# Editing a minibinder against a Bacteroidota four-helix bundle

How can a small protein cover a patch of hydrocarbon while accommodating the polar groups around it? That is the problem at this site on a four-helix bundle protein from Bacteroidota, where phenylalanines, isoleucines and methionines lie among lysines, serines and a glutamine. Burying hydrocarbon is generally favorable, but burying a charge without a partner is costly.

Target sequence: MTFEFSLKIIALSEELRAIHKYEMASQIFRSGTSIGANIMEAQNAESKADFIYKFKRSAKESDEFHYWLKLCEASDLHPNPSKEVHSELRSISLIISKIISSSKKG

Starting binder, 68 residues forming two helices: SALKKFMEKKSQIMNSMFRQAEQVVEEDEEDDESDDETLNKFIKVFKDARKKLQKLMEKFRKFMEANQ

Predicted structure:
């Protein structure tokens, strides 16, 4: 999921570079691959608090990536991301959101 | 190649981890479980995947050492 998702983000970034949209490609690459990287770091969390912190970072990157993706879709000058990218982002976002909401206790 | 097989096994572990995490989300929506129970389920899913990845990494290290 996250590794395969990152590969799809790299492919999207290359499509954008092929049509000379270097700034969008850079933002898509950085924010999209950072989601997976932060989740991988959460696997190595040393405590419950560290686990939650890593997912809060992943939530920030997920929100940022979602914004860039929406700009990419709204622009007639950029390729549209695949249905699989959207589906995987939705699934990842729900997991992150649930972890964060579940970590809020009095 | 050995590297390709290693990467495929790593990908399978990660995919299983996310499928299990998706299942925790679905279960919480149905039962309205306590937030602590849900969080502990997530921690267990990611911790179990970490253990599998650590074992895979150790097997790969030993393989690479044996083929030095």
């Amino acid at each position: 999921m996250t590794f395969e998702f990152s590969l799809k983000i790299i492919a999207l970034s290359e499509e954008l570079r092929a049509i000379h949209k270097y700034e969008m490609a850079s933002q898509i690459f950085r924010s999209g691959t950072s989601i997976g990287a932060n989740i991988m770091e959460a696997q190595n969390a040393e405590s419950k608090a560290d686990f939650i912190y890593k997912f809060k970072r992943s939530a920030k990157e997920s929100d940022e990536f979602h914004y860039w993706l929406k700009l990419c879709e709204a622009s007639d000058l950029h390729p549209n991301p695949s249905k699989e990218v959207h589906s995987e982002l939705r699934s990842i976002s729900l997991i992150i959101s649930k972890i964060i909401s579940s970590s809020k206790k009095g | 190649s050995a590297l390709k097989k290693f990467m495929e096994k790593k990908s399978q572990i990660m995919n299983s981890m996310f499928r299990q995490a998706e299942q925790v989300v679905e279960e919480d929506e149905e039962d309205d479980e306590s937030d602590d129970e849900t969080l502990n389920k997530f921690i267990k899913v990611f911790k179990d995947a970490r253990k599998k990845l650590q074992k895979l990494m150790e097997k790969f290290r030993k393989f690479m050492e044996a083929n030095q």

All structures and binding outcomes here are computed estimates, and none has been measured. Each mutant adds its edits to the best design so far and is compared with it.

## S11N+T38I+L39D

Q: Suppose the binder receives S11N+T38I+L39D. What happens to its binding?

A: It likely weakens greatly, and no reliable pose emerges. Ser11, in the first helix, loses its modelled hydrogen bond to target Glu4 along with the pose. In the second helix, Thr38 originally meets target Lys98 and Ser102, and Leu39 covers target Phe51 and Ile52. A charge on that oily patch is a plausible culprit, though the edits are not separated.

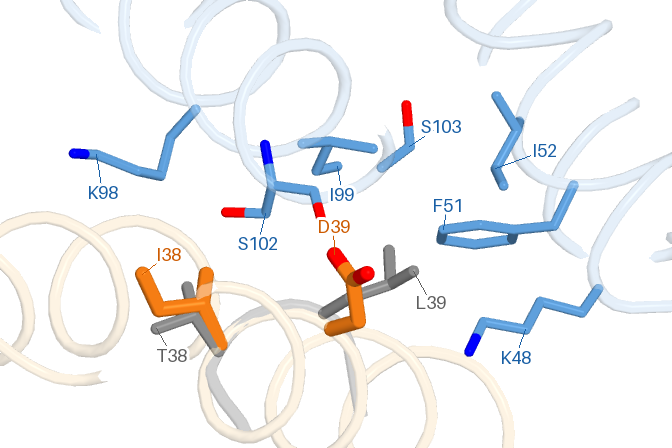
L39D and T38I overlaid on the earlier pose near target Phe51, Ile52 and Lys98, with old side chains gray, new ones orange and target residues blue. In every panel, a dashed line is a polar contact in that particular model; a bond that most other predictions lack is treated as absent in the text.

## N15D+I43L

Q: Tighter or looser binding after N15D+I43L?

A: Neither, by prediction. The binder's Asp15 keeps the hydrogen bond to the backbone of target Met1 but loses the one to target Glu4, a fellow acid. Leu43 sits against target Lys48 and Phe51, as isoleucine does. The starting design stays.

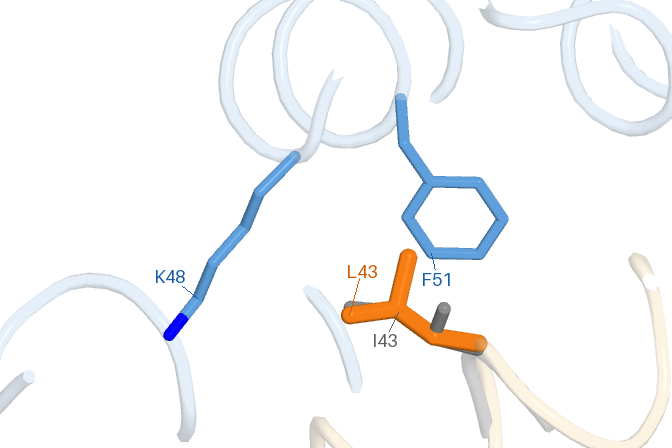
I43L beside target Lys48 and Phe51.

## D35N+R50L

Q: Does the D35N+R50L mutant gain or lose affinity?

A: It is predicted to lose a great deal, with no dependable pose. Before editing, the second helix's Asp35 touches target Ser102 and its Arg50 touches target Gln43. Both edits remove a charge beside a polar partner, but these contacts do not explain so large a drop.

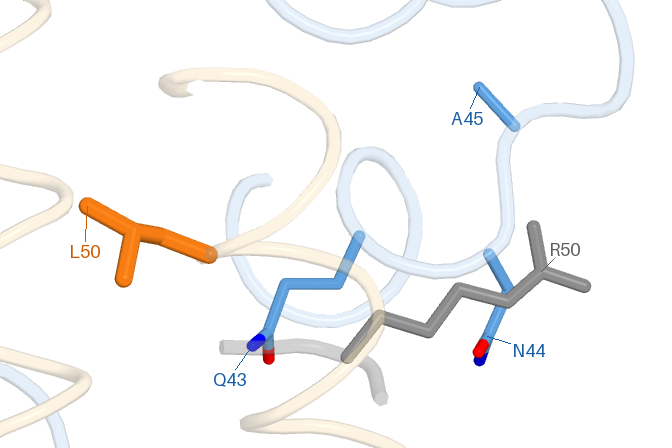
R50L overlaid on the earlier pose near target Gln43, Asn44 and Ala45.

## M7E+V25A

Q: What would M7E+V25A do to binding?

A: Probably very little. In the first helix, Glu7 gives up methionine's contact with target Phe3, while the smaller Ala25 trades target Ile95 for Leu94 and still meets Lys98. Both positions seem tolerant, but neither edit is kept.

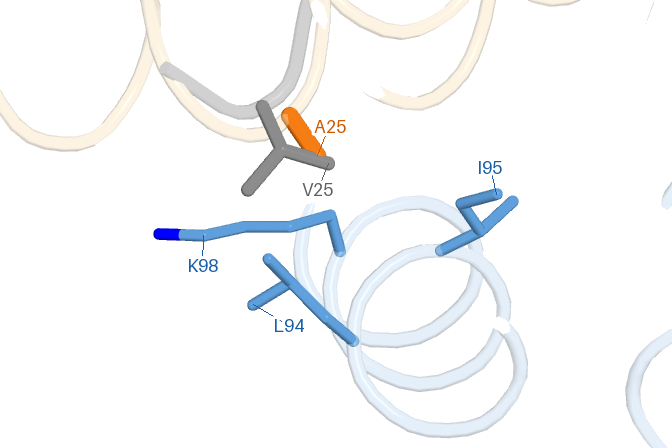
V25A near target Leu94, Ile95 and Lys98.

## A21R+E22Q+D36V

Q: Is binding tighter or looser with A21R+E22Q+D36V?

A: Much looser, the prediction says, and placement becomes uncertain. In the starting binder, Ala21 rests on target Ile95, Glu22 hydrogen-bonds to target Ser91, and Asp36 only grazes target lysines. A long, charged arginine may not fit alanine's space, although the other edits could contribute.

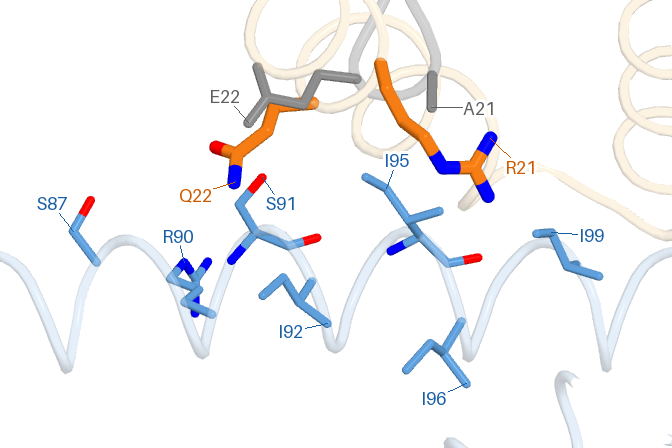
A21R and E22Q overlaid on the earlier pose near target Ser91, Ile92 and Ile95.

## T38D+F42W

Q: Does T38D+F42W raise or lower affinity?

A: Computed affinity falls sharply, leaving no trustworthy pose. The binder's Phe42 normally lies against target Lys98 and Ile99, a helical turn from Thr38. Tryptophan may crowd that space, or aspartate may suit threonine's place poorly.

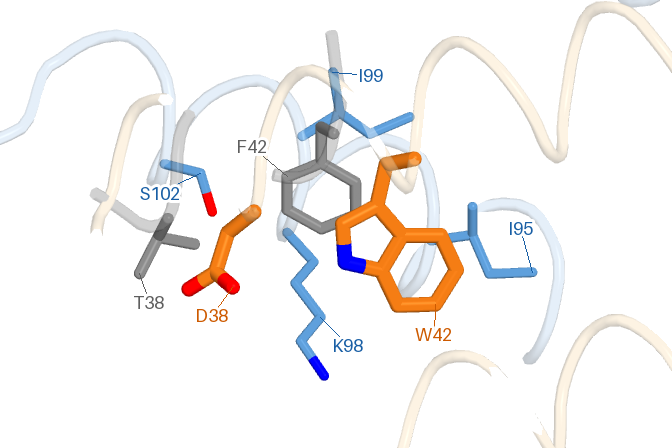
F42W and T38D near target Ile95, Lys98, Ile99 and Ser102.

## S11N+I43L

Q: Suppose we introduce S11N+I43L. How does binding respond?

A: It likely improves, and this becomes the best design so far. Asn11 exchanges serine's hydrogen bond to target Glu4 for packing against target Phe3. Leu43 retains target Lys48 and Phe51. Since I43L made no net difference alongside N15D, the new contact may matter, but neither edit is tested alone.

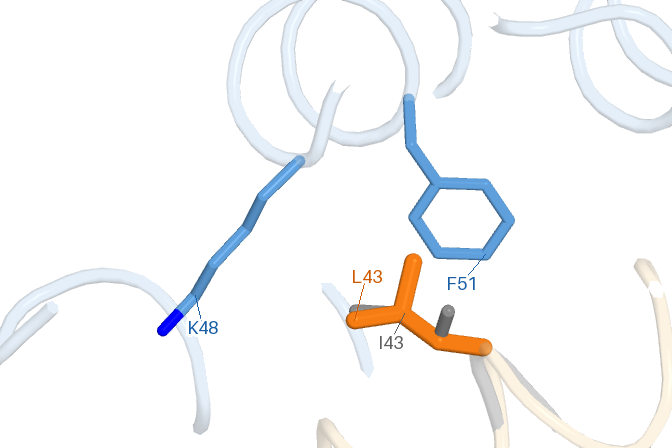
I43L against target Lys48 and Phe51.

## E22L+D28S+K62D

Q: Tighter or looser after E22L+D28S+K62D?

A: Tighter, as modelled, and all three edits are carried forward. Leu22 replaces a hydrogen bond to target Ser91 with packing on Ser91 and Ile95, plausibly covering more hydrocarbon. Ser28 hydrogen-bonds to target Lys98 in place of a salt bridge. Position 62 has no lasting contact before or after.

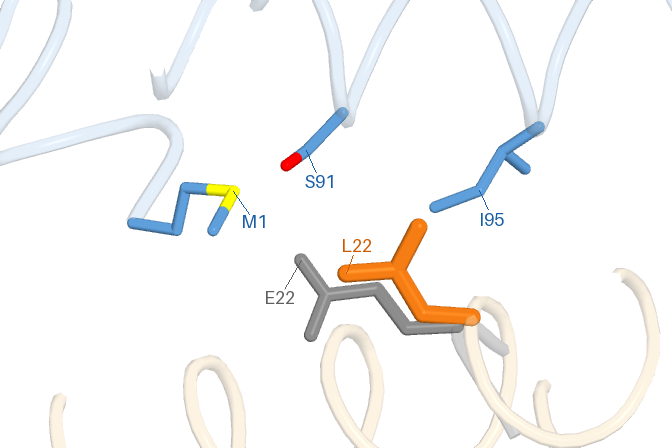
E22L near target Met1, Ser91 and Ile95.

## F42R+L43I

Q: Does the F42R+L43I mutant gain or lose affinity?

A: It loses heavily in the prediction, with no settled pose. Ile43 merely restores the starting residue, so suspicion falls on Arg42. It puts a positive charge where the binder's phenylalanine covers target Phe51 and Ile99, right beside the target's positive Lys98.

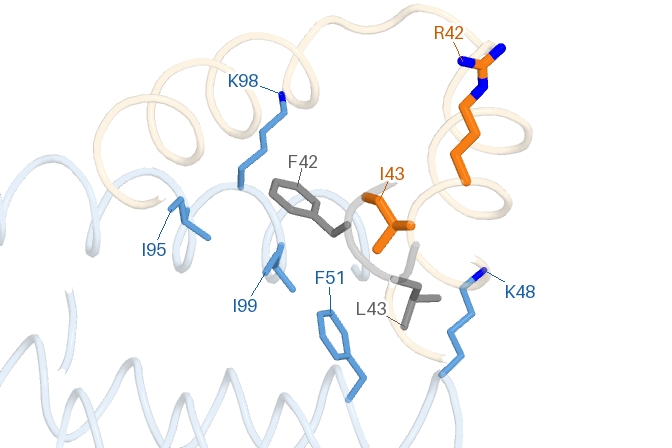
F42R and L43I overlaid on the earlier pose near target Lys48, Phe51, Lys98 and Ile99.

## M17R+F18M

Q: What happens to binding if the first helix receives M17R+F18M?

A: It probably weakens severely, and the binder cannot be placed reliably. Beforehand, Met17 just brushes target Gln43, while Phe18 contacts target Met1, Thr2, Ile39 and Ile95. Either the added charge or the lost ring could be responsible.

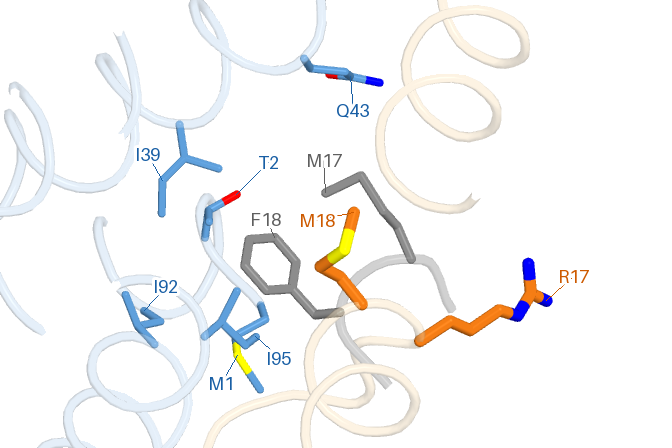
F18M and M17R overlaid on the earlier pose near target Met1, Ile39, Gln43 and Ile95.

## F18M+L39M

Q: Is the F18M+L39M mutant tighter or looser?

A: Tighter, by prediction, and both edits are kept. Met18 lets go of target Ile95 but holds Met1, Thr2 and Ile39. Where Leu39 meets target Lys48 and Ile52, Met39 reaches Phe51, Ile52, Ile99, Ser102 and Ser103, perhaps because an unbranched chain adapts better. With Met18 accepted here, Arg17 looks the likelier problem in the previous mutant.

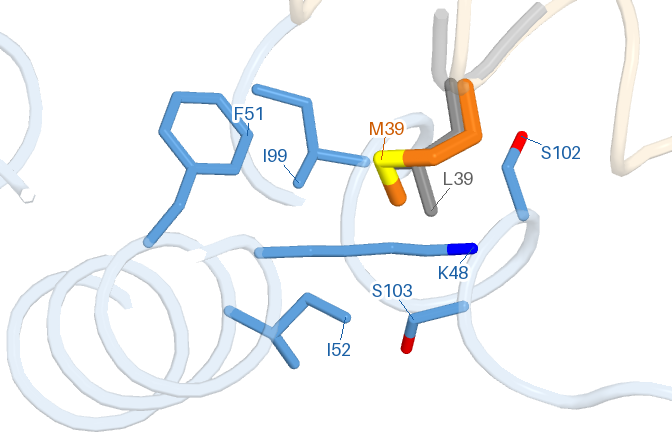
L39M among target Phe51, Ile52, Ile99, Ser102 and Ser103.

## E26K+D31K

Q: Is affinity gained or lost with E26K+D31K?

A: Neither; predicted affinity is conserved. These charge reversals, in the binder's first helix and connecting loop, fall at positions with no stable target contact, which probably explains the indifference. They are not adopted.

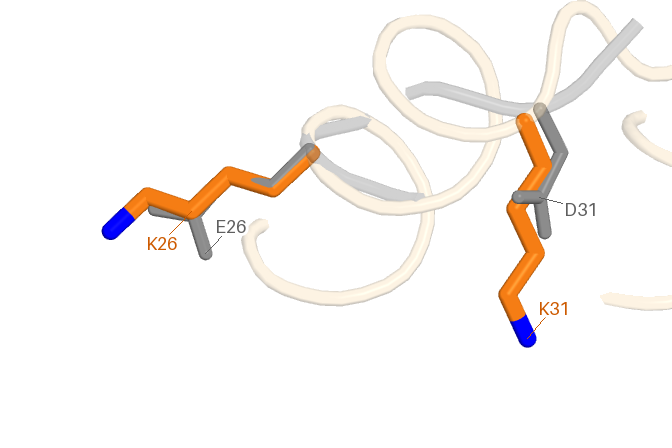
E26K and D31K, with no target residue close enough to draw.

## M7L+L53T

Q: Suppose M7L+L53T is introduced. What becomes of binding?

A: Probably little changes. Position 7 now makes no lasting contact with either side chain. In the second helix, Thr53 hydrogen-bonds to target Gln43 where leucine packs against it, apparently an even trade. The best design so far stands.

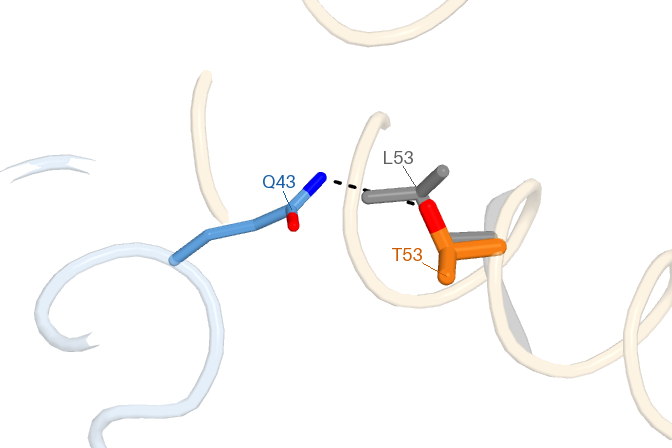
L53T beside target Gln43.

## N11D+L22Q

Q: Tighter or looser binding after N11D+L22Q?

A: Looser, as computed, so the edits are dropped. Asp11 still touches target Phe3, but the binder's Asn15 loses its bond to target Glu4. Gln22 hydrogen-bonds to target Ser91 while abandoning leucine's packing on Leu94 and Ile95. This mirrors the E22L mutant and suggests that hydrocarbon suits position 22.

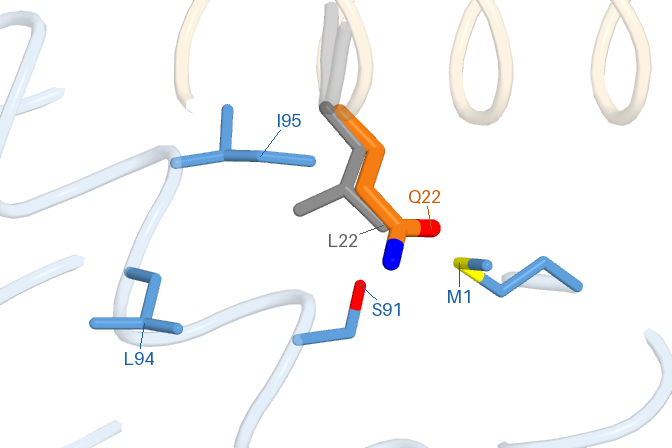
L22Q near target Ser91, Leu94 and Ile95.

## N15D+K44A+L53T

Q: Does N15D+K44A+L53T gain or lose affinity?

A: Neither, according to the prediction, and nothing is carried forward. Asp15 again keeps the target's Met1 backbone while losing Glu4, and Thr53 again bonds to target Gln43. Position 44 stays out of steady contact. The bond to Glu4 appears dispensable.

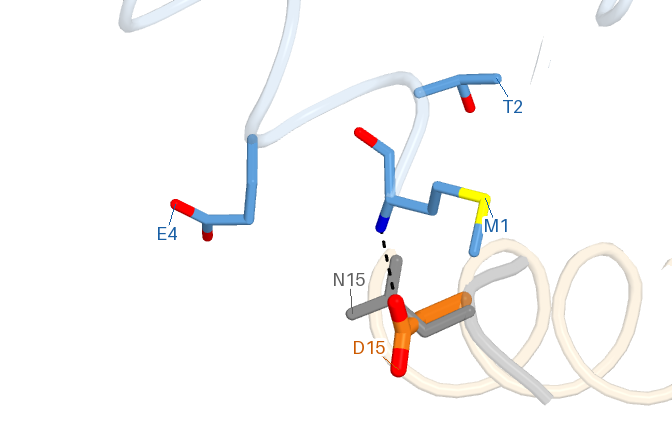
N15D near target Met1, Thr2 and Glu4.

## M7L+M14D+L53T

Q: How would M7L+M14D+L53T affect binding?

A: Probably hardly at all. Leu7 and Thr53 behave as before, so the news is the first helix's Asp14, which keeps methionine's contact with target Met40 and adds a hydrogen bond to Gln43. That polar partner may make the charge tolerable. The edits are set aside.

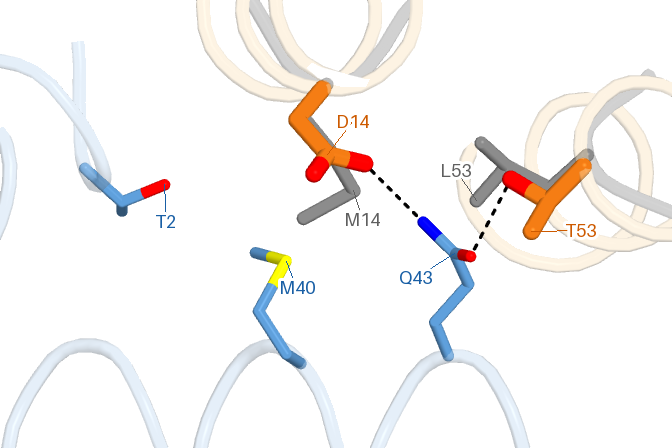
M14D and L53T near target Thr2, Met40 and Gln43.

## M14D+N15D+N67H

Q: Tighter or looser with M14D+N15D+N67H?

A: Neither, as modelled. Asp14 again bonds to target Gln43, Asp15 holds the target's Met1 backbone without Glu4, and position 67, near the binder's end, makes no steady contact. The best design so far is unchanged.

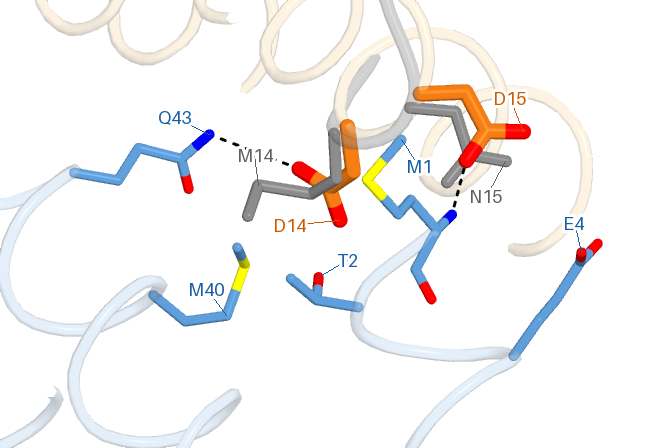
M14D and N15D near target Met1, Glu4, Met40 and Gln43.

## M18F+D36I

Q: Does the M18F+D36I mutant gain or lose affinity?

A: It is expected to lose affinity and is not kept. Phe18 regains target Ile95, but binder Met17 loses target Gln43 and binder Val25 loses target Leu94. The rigid ring may shift the helix. Ile36 has no steady contact, yet cannot be excluded as a cause.

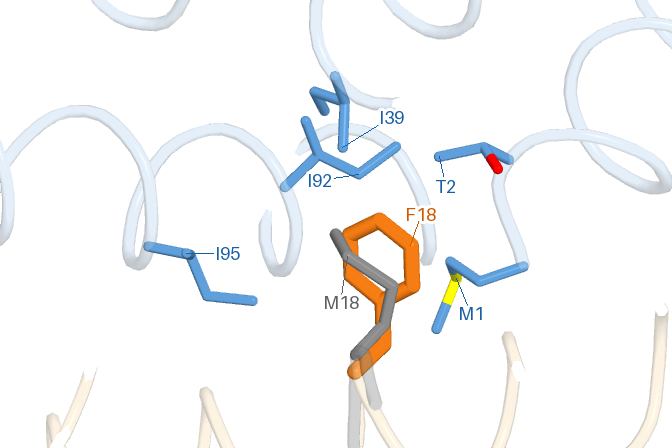
M18F near target Met1, Thr2, Ile39 and Ile95.

## M14Y+T38E

Q: Suppose the binder carries M14Y+T38E. What happens to binding?

A: It likely weakens greatly, so both edits are discarded. Tyr14 adds target Thr2 to Met40, and Glu38 gains a salt bridge to target Lys98 and a hydrogen bond to Ser102. These added contacts do not explain the drop. Tyrosine's bulk or the cost of partly burying glutamate might.

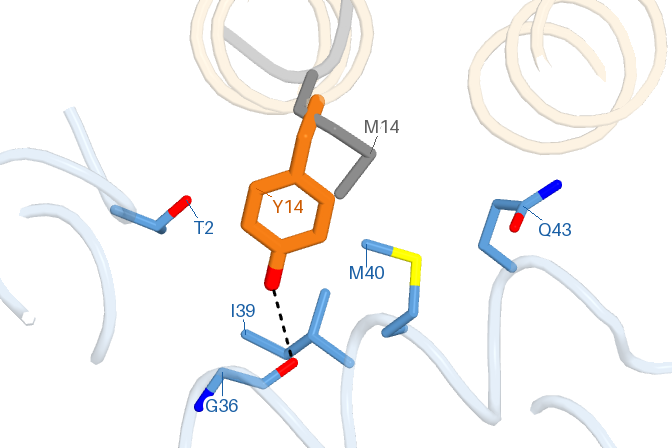
M14Y near target Thr2, Ile39, Met40 and Gln43.

## The resulting design

The best design overall carries S11N+F18M+E22L+D28S+L39M+K62D+I43L. It is predicted to bind far better than the start, with a confidently modelled interface.

Final sequence: SALKKFMEKKNQIMNSMMRQALQVVEESEEDDESDDETMNKFLKVFKDARKKLQKLMEKFRDFMEANQ

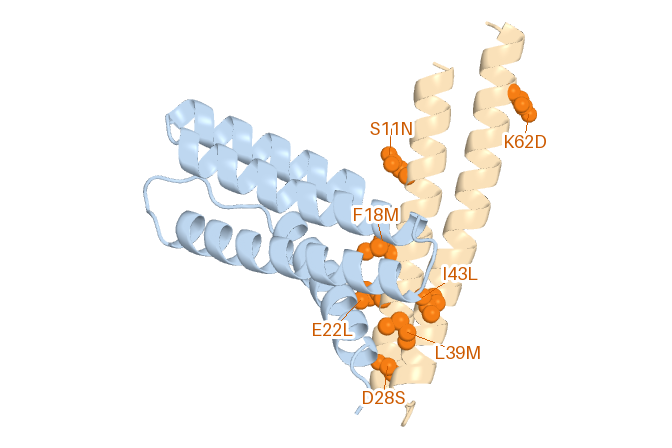
The final complex, with the target pale blue, the binder pale orange and side chains that differ from the start as orange spheres.

## What this target wants from a binder

The predictions favor hydrophobic coverage from both binder helices. On the first, they favor flexible Met18 against target Met1 and Ile39, small Ala21 against Ile95, and Leu22 across Leu94 and Ile95. On the second, they favor Met39 between target Ile52 and Ile99, Phe42 on Lys98 and Ile99, and Leu43 on Lys48 and Phe51. Binder Phe46, never edited, covers target Phe51 and Phe55.

Around this core, the favored design has Asn11 on target Phe3 and a hydrogen bond from position 15 to the target's Met1 backbone. Binder positions 14 and 53 accept aspartate and threonine, which bond to target Gln43 without a predicted gain.

The predictions argue against arginine at binder positions 17, 21 and 42, aspartate at 39, glutamine at 22, and larger rings at 14 and 42. Thr38, Asp35, Asp36 and Arg50 are safest left alone, since every mutant changing them fares worse. Because edits always come in combination, these preferences are inferences, and an extra hydrogen bond or salt bridge is no guarantee of tighter predicted binding.